Biochemist: Which surface does the nanobody cover on this target, a bacterial DUF3173 domain-containing protein?

The target sequence is: MVITKNELMKLGYGKYQSERIIRQAKAIMVSKSYTYYENRRLGLVPVESVEEVLDMKIEVEEDFQNHG

The starting nanobody is: EVQLLESGGGEVQPGGSLRLSCAASGFTIDDYLLSWYRQAPGKQREWVSTILDSGRTLYAESVKGRFTISRDNAKNTLYLQMSSLRAEDTAVYYCAAIDLSPYSDPLITYWGQGTLVTVKP

Folding the sequences together gives this model.
Amino acid sequence: MVITKNELMKLGYGKYQSERIIRQAKAIMVSKSYTYYENRRLGLVPVESVEEVLDMKIEVEEDFQNHG
Amino acid sequence: EVQLLESGGGEVQPGGSLRLSCAASGFTIDDYLLSWYRQAPGKQREWVSTILDSGRTLYAESVKGRFTISRDNAKNTLYLQMSSLRAEDTAVYYCAAIDLSPYSDPLITYWGQGTLVTVKP
């Protein structure tokens, strides 16, 4: 499942804070050799990488379906 | 100039311990995501562990409970404490850093030169 800054903002994070979280999650993916995430313009990350940044479980609606 | 220099590698018996160090120069590690990787002979480089600027630590499943990543910002140094070493841990270990600043473009990994760890049979 993937997540964007928009979902973080719906959870109550500010715009700047949400962008930082996404950037940190991308850096985690790059650190694990997923070089696809080096792209600055990529706005999607696995929800698990965001959970690693925040050290908390992200509650996502079951019909969210990685919004395309 | 950004530089990362690993040290602390060597030969060790199974079940032994080693502490790897990675000294950074040309930047301060405070705002970097820092990682250890390893590359065994004939294999691709694999991720071992990551520490975030917040202190959050992450580990590959193969090393959980045996390896501990840490950093000392005052010494500008990243560490990997390795315990309960096994033959499959034999590899060249690399440290790496990713600049988390919003001005970095794209996310670039800076690499050290590597330090060899050999776990004898």
């Amino acid at each position: 499942m993937v997540i964007t800054k928009n979902e973080l903002m719906k959870l109550g994070y500010g715009k700047y804070q949400s962008e930082r979280i996404i950037r940190q999650a991308k850096a985690i993916m790059v650190s694990k050799s997923y070089t696809y995430y080096e792209n600055r313009r990529l706005g999607l990350v696995p929800v698990e990488s965001v959970e690693e940044v925040l050290d908390m479980k992200i509650e996502v609606e079951e019909d969210f379906q990685n919004h395309g | 100039e950004v530089q990362l220099l690993e040290s602390g590698g060597g030969e060790v018996q199974p079940g032994g311990s080693l502490r790897l160090s990675c000294a950074a120069s040309g930047f301060t590690i405070d705002d970097y995501l820092l990682s250890w990787y390893r590359q065994a002979p004939g294999k691709q480089r694999e991720w071992v562990s990551t520490i975030l600027d917040s202190g959050r630590t992450l580990y590959a499943e193969s090393v959980k409970g045996r390896f501990t990543i840490s950093r000392d910002n005052a010494k500008n140094t990243l560490y990997l404490q390795m315990s309960s070493l096994r033959a499959e841990d034999t590899a060249v270990y690399y440290c790496a850093a990713i600049d988390l600043s919003p001005y970095s473009d794209p996310l670039i990994t800076y690499w050290g030169q590597g330090t060899l760890v050999t776990v004898k049979p």

Structural biologist: It covers a mostly helical face from target R23 to K32, along with loop residues E38 and R40 and a patch formed by E52, V53 and D55. All the structures and outcomes here are computed, and none has been confirmed by experiment.

Biochemist: What does L52→G do in the binder's CDR2?

Structural biologist: It is predicted to impair binding. Binder L52 rests against target I28 and V53, whereas the glycine variant cannot be placed reliably. Glycine probably leaves that hydrophobic patch uncovered and may loosen the loop. The starting design remains the baseline, the best design so far.

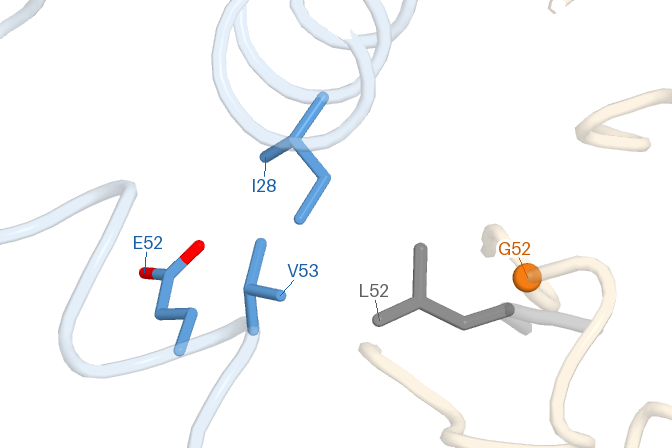
Binder L52→G near target I28, E52 and V53, with the old side chain gray, the new one orange and target residues blue. These views use one predicted model apiece and draw its polar contacts as dashes; the text goes by what most predictions agree on, which may be fewer bonds.

Biochemist: And S35→Y in CDR1?

Structural biologist: That change is computed to be favorable and joins the baseline. Serine only grazes target S31, while tyrosine packs against it, and binder Y37 gives up its packing and hydrogen bond there. The larger ring may fill the space beside target S31 better.

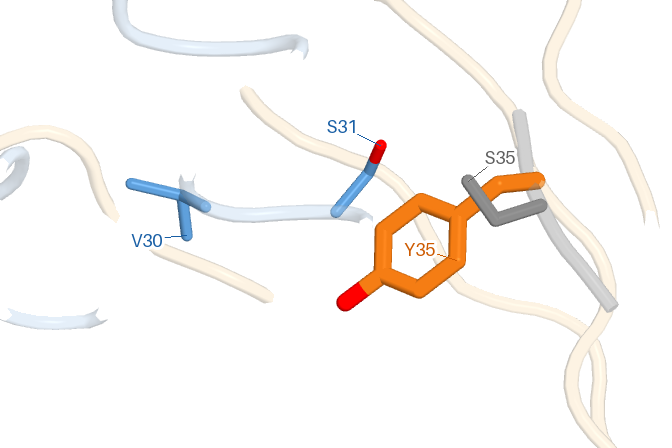
Binder S35→Y beside target V30 and S31.

Biochemist: How does L33→M, also in CDR1, fare?

Structural biologist: Methionine is computed to be unfavorable, so leucine stays. Both side chains lie against target A27 and I28, and the contacts do not explain the difference.

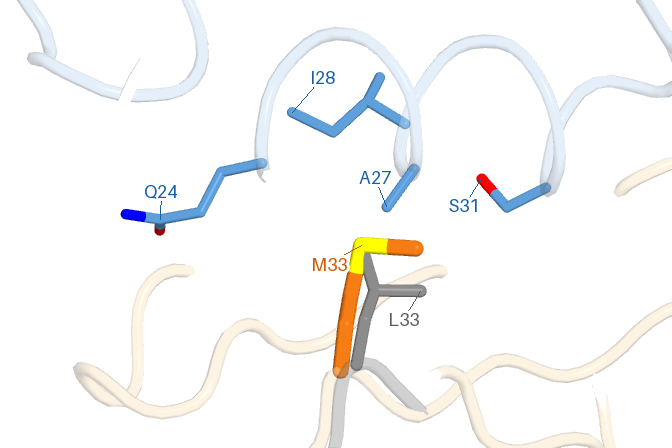
Binder L33→M with target Q24, A27, I28 and S31.

Biochemist: What about L100→E in CDR3?

Structural biologist: It is predicted to impair binding severely. Binder L100 packs against target Q24, and its backbone hydrogen-bonds to target R23. With glutamate, no dependable arrangement emerges. Despite the arginine nearby, a charge seems a poor replacement for nonpolar packing.

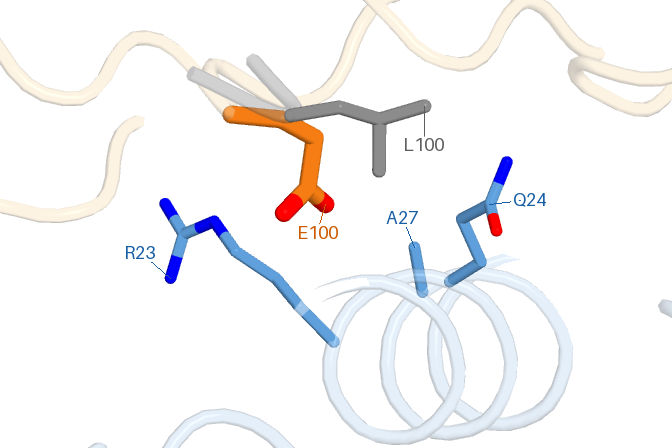
Binder L100→E, laid onto the baseline pose, near target R23, Q24 and A27.

Biochemist: What happens with I98→L in the same loop?

Structural biologist: This variant is computed to be unfavorable. Isoleucine covers target A27, V30 and S31, but leucine only brushes R23 and A27. The binder shifts, gaining contacts through its D53 and L100 while losing its L33 packing and the hydrogen bond from its T50 to target S31. Isoleucine's branching close to the backbone may help seat the binder on the helix.

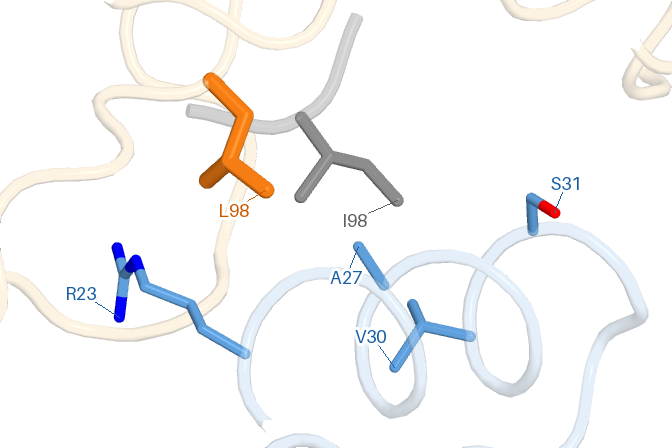
Binder I98→L with target R23, A27, V30 and S31.

Biochemist: Back in CDR2, what is the effect of R56→Y?

Structural biologist: It is computed to be strongly unfavorable. Binder R56 lies against target D55, forms a salt bridge with it and hydrogen-bonds to the backbone of target E52. The tyrosine variant has no trustworthy placement, plausibly because a neutral ring cannot replace a positive charge at this acidic patch.

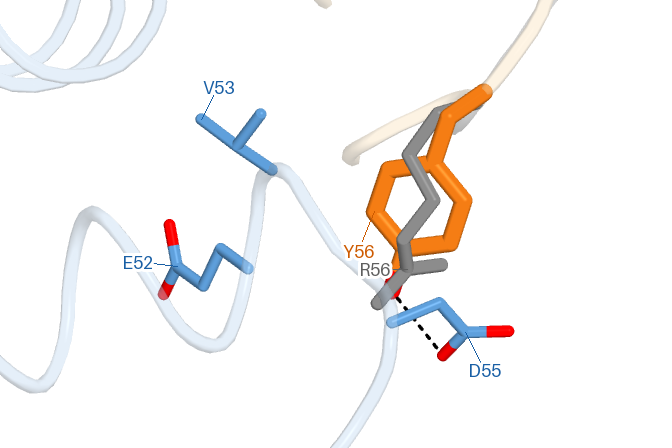
Binder R56→Y near target E52, V53 and D55.

Biochemist: And nearby L58→H?

Structural biologist: Histidine is predicted to impair binding. Leucine touches both target I28 and E52, while histidine keeps only E52, and binder R56 loses its hydrogen bond to that residue's backbone. The more polar ring appears less suited to covering target I28.

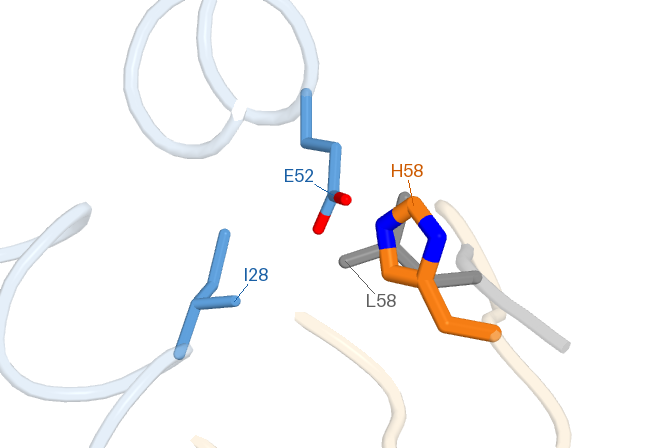
Binder L58→H beside target I28 and E52.

Biochemist: What does L107→A do in CDR3?

Structural biologist: The change is predicted to impair binding greatly. In the baseline, binder L107 nestles against target K26, A27 and E38. How the alanine variant would sit is uncertain, and a methyl group is probably too short to span those residues.

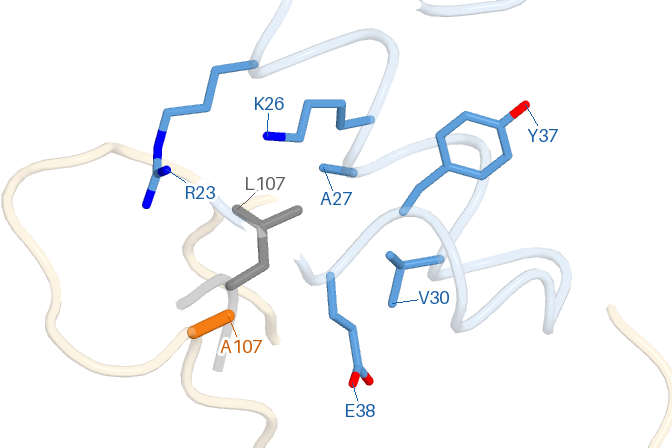
Binder L107→A, laid onto the baseline pose, near target K26, A27 and E38.

Biochemist: How about L107→H?

Structural biologist: That is computed to be unfavorable. Histidine retains the contact with target E38 but loses those with K26 and A27. A flat, polar ring seems to fit the helix less well than leucine does.

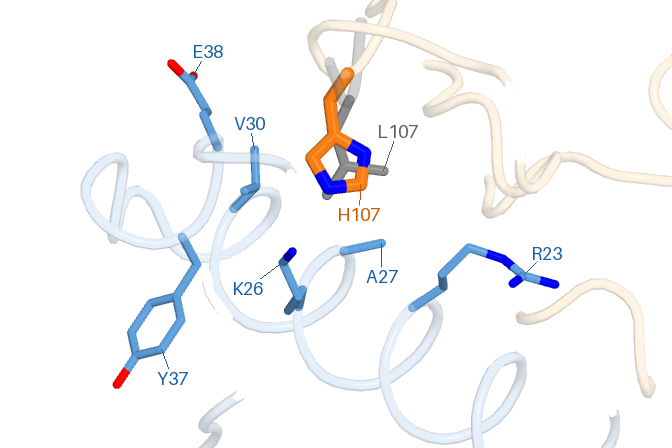
Binder L107→H with target K26, A27 and E38.

Biochemist: And L107→R?

Structural biologist: Arginine is computed to be highly unfavorable. Leucine's packing against target K26, A27 and E38 gives way to a complex with no well-defined geometry. Target E38 might look like a charge partner, but target R23 and K26 are also close and could repel arginine.

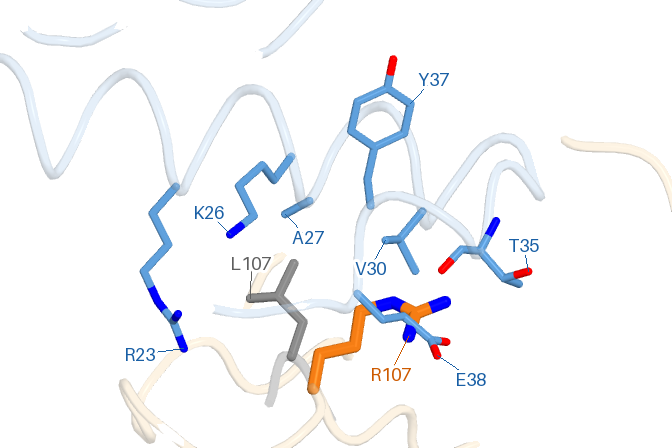
Binder L107→R, laid onto the baseline pose, near target R23, K26, A27 and E38.

Biochemist: What comes of P106→D, one residue earlier?

Structural biologist: It is predicted to improve binding, so the baseline becomes S35→Y/P106→D. Proline makes only glancing contact with target E38, whereas aspartate hydrogen-bonds to the backbone of target R40. That bond may tie CDR3 to the target's loop, and a negative charge plausibly suits the arginine's surroundings.

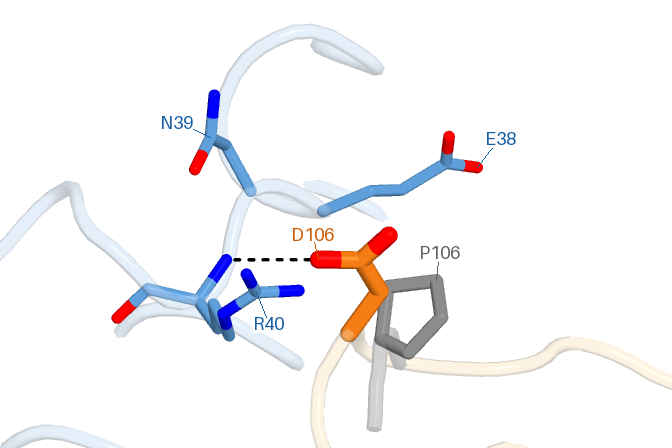
Binder P106→D beside target E38, N39 and R40.

Biochemist: On that baseline, what does L107→P do?

Structural biologist: Proline is predicted to impair binding sharply. Here binder L107 contacts target R23, K26, A27 and E38, and shares a backbone-to-backbone hydrogen bond with E38. The variant cannot be positioned with confidence. Proline lacks an amide hydrogen and restricts the backbone, so it could disrupt both the bond and the packing.

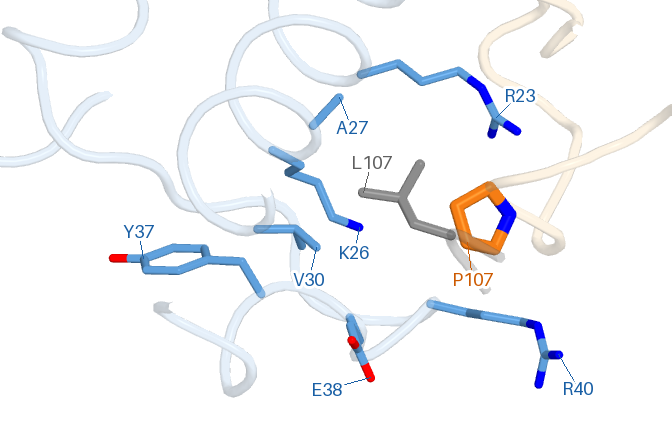
Binder L107→P with target R23, K26, A27 and E38.

Biochemist: And D53→P in CDR2?

Structural biologist: This one is computed to be favorable and is carried into the baseline. Aspartate forms a salt bridge with target R20 and a hydrogen bond with Q24, while proline merely skims Q24. Those losses do not account for the gain. Proline might hold CDR2 in a useful shape, though that is conjecture.

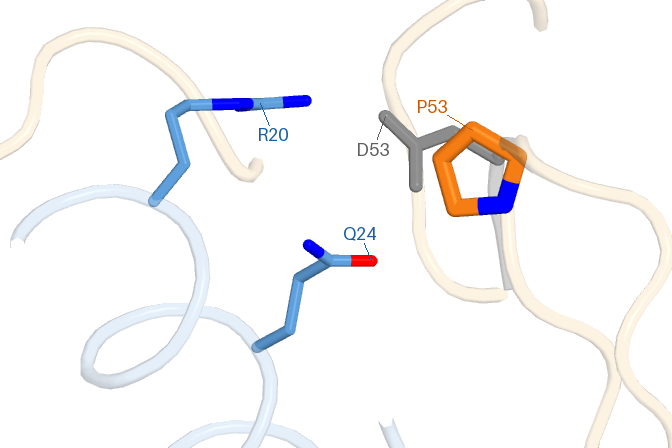
Binder D53→P near target R20 and Q24.

Biochemist: How does D106→H in CDR3 compare?

Structural biologist: It is predicted to impair binding, and aspartate stays. Binder D106 leans on target R40 and bonds to its backbone, but histidine hardly reaches E38 or R40. Binder L100 also loses a backbone hydrogen bond to target R20. This supports the idea that aspartate's bond helps anchor the loop.

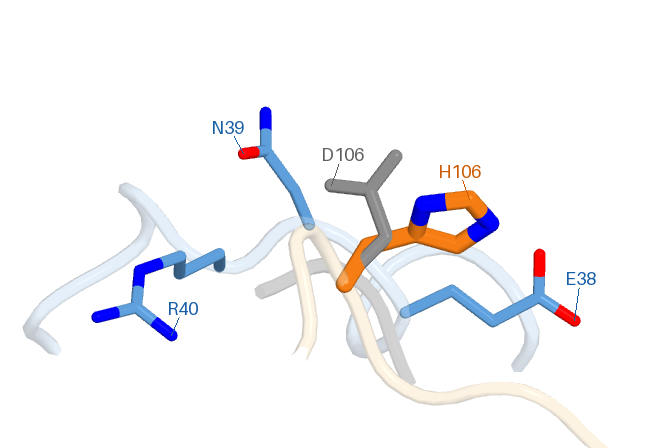
Binder D106→H beside target E38, N39 and R40.

Biochemist: What about L107→Y?

Structural biologist: Tyrosine is computed to be very unfavorable. Leucine sits against target R23, K26 and A27, with a backbone bond to E38, whereas tyrosine lies against E38 and R40. Binder P102 gains contact with target R23, but binder D99, L100 and D106 lose hydrogen bonds to target R23, R20 and R40, respectively. The ring may fit leucine's site poorly and disturb the rest of CDR3.

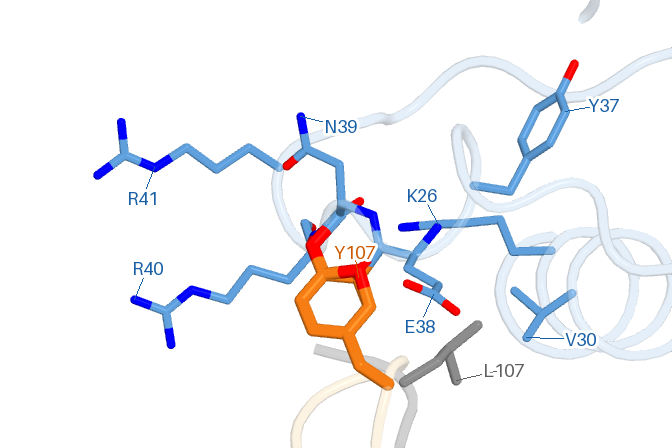
Binder L107→Y with target K26, E38 and R40.

Biochemist: What is the result of D105→E in CDR3?

Structural biologist: It is computed to be about neutral, so the baseline keeps aspartate. Either residue hydrogen-bonds to target R23 through its own backbone, which may be why side-chain length matters little. Elsewhere, binder P102 gains packing against target R23, and binder I98 loses its contact with target S31.

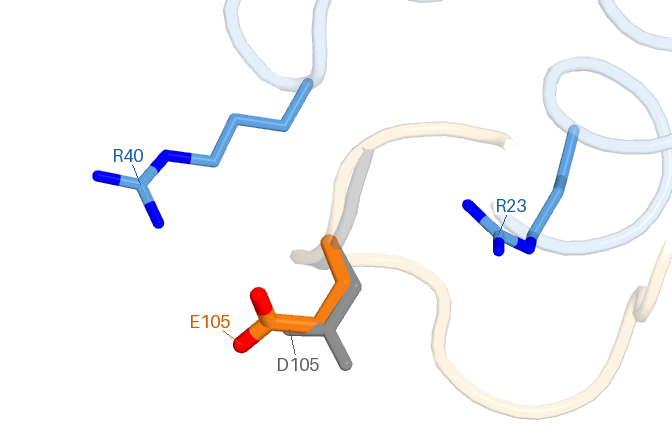
Binder D105→E near target R23 and R40.

Biochemist: And Y103→W in that loop?

Structural biologist: Binding is predicted to be essentially unchanged, and tyrosine stays. Binder Y103 lies against target E19, I22 and R23, with a backbone hydrogen bond to R23, while tryptophan makes no consistent contact. The contacts leave it unclear why that loss costs so little.

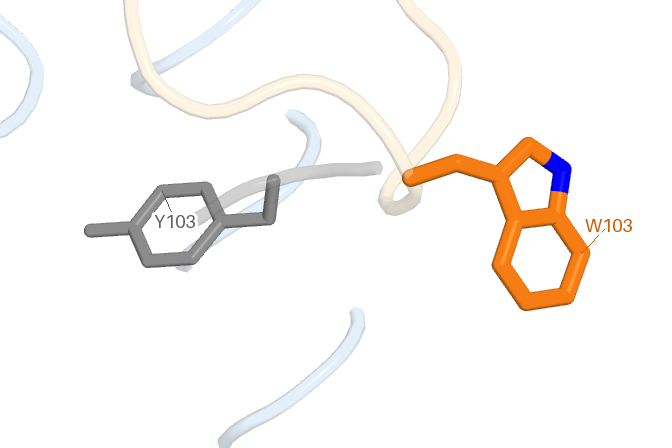
Binder Y103→W, with the old binder laid onto the new pose and no target residue close enough to draw.

Biochemist: Which design is best overall?

Structural biologist: It is S35→Y/D53→P/P106→D. Together these changes are predicted to improve binding greatly over the start, and the interface is modelled with confidence.

Its sequence is: EVQLLESGGGEVQPGGSLRLSCAASGFTIDDYLLYWYRQAPGKQREWVSTILPSGRTLYAESVKGRFTISRDNAKNTLYLQMSSLRAEDTAVYYCAAIDLSPYSDDLITYWGQGTLVTVKP

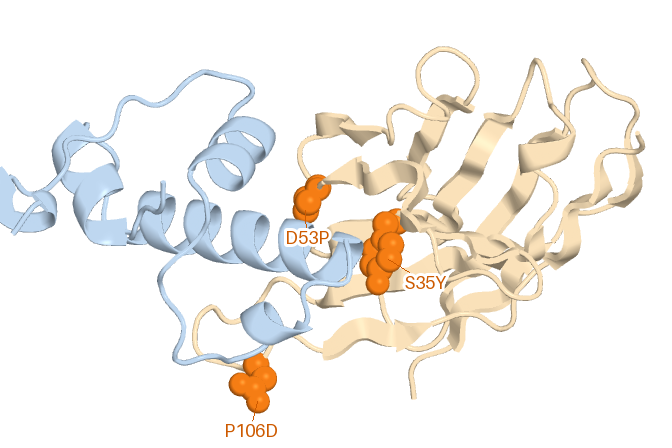
The whole final complex, with the target pale blue, the binder pale orange and the side chains that differ from the start as orange spheres.

Biochemist: So what does this target want from a binder?

Structural biologist: The predictions favor closely fitting aliphatic side chains over the helical face: binder L33 and I98 around target A27, binder L52 and L58 on target I28, binder L100 on target Q24, and binder L107 against target K26 and A27. They also prefer tyrosine to serine at binder position 35, against target S31, and proline to aspartate at binder position 53.

On the flanks, they favor matched polar groups, with binder R56 pairing with target D55 and binder D106 bonding to the backbone of target R40. The CDR3 backbone also hydrogen-bonds to target R20 and R23, and the conservative changes tried at binder positions 103 and 105 make little difference.

They argue against removing the positive charge at binder position 56, cutting away the side chain at 52, or putting polar or charged groups at 58 and 100. Even similar hydrophobic replacements at 33 and 98 are computed to be unfavorable, and at 107 leucine is preferred over every alternative tried.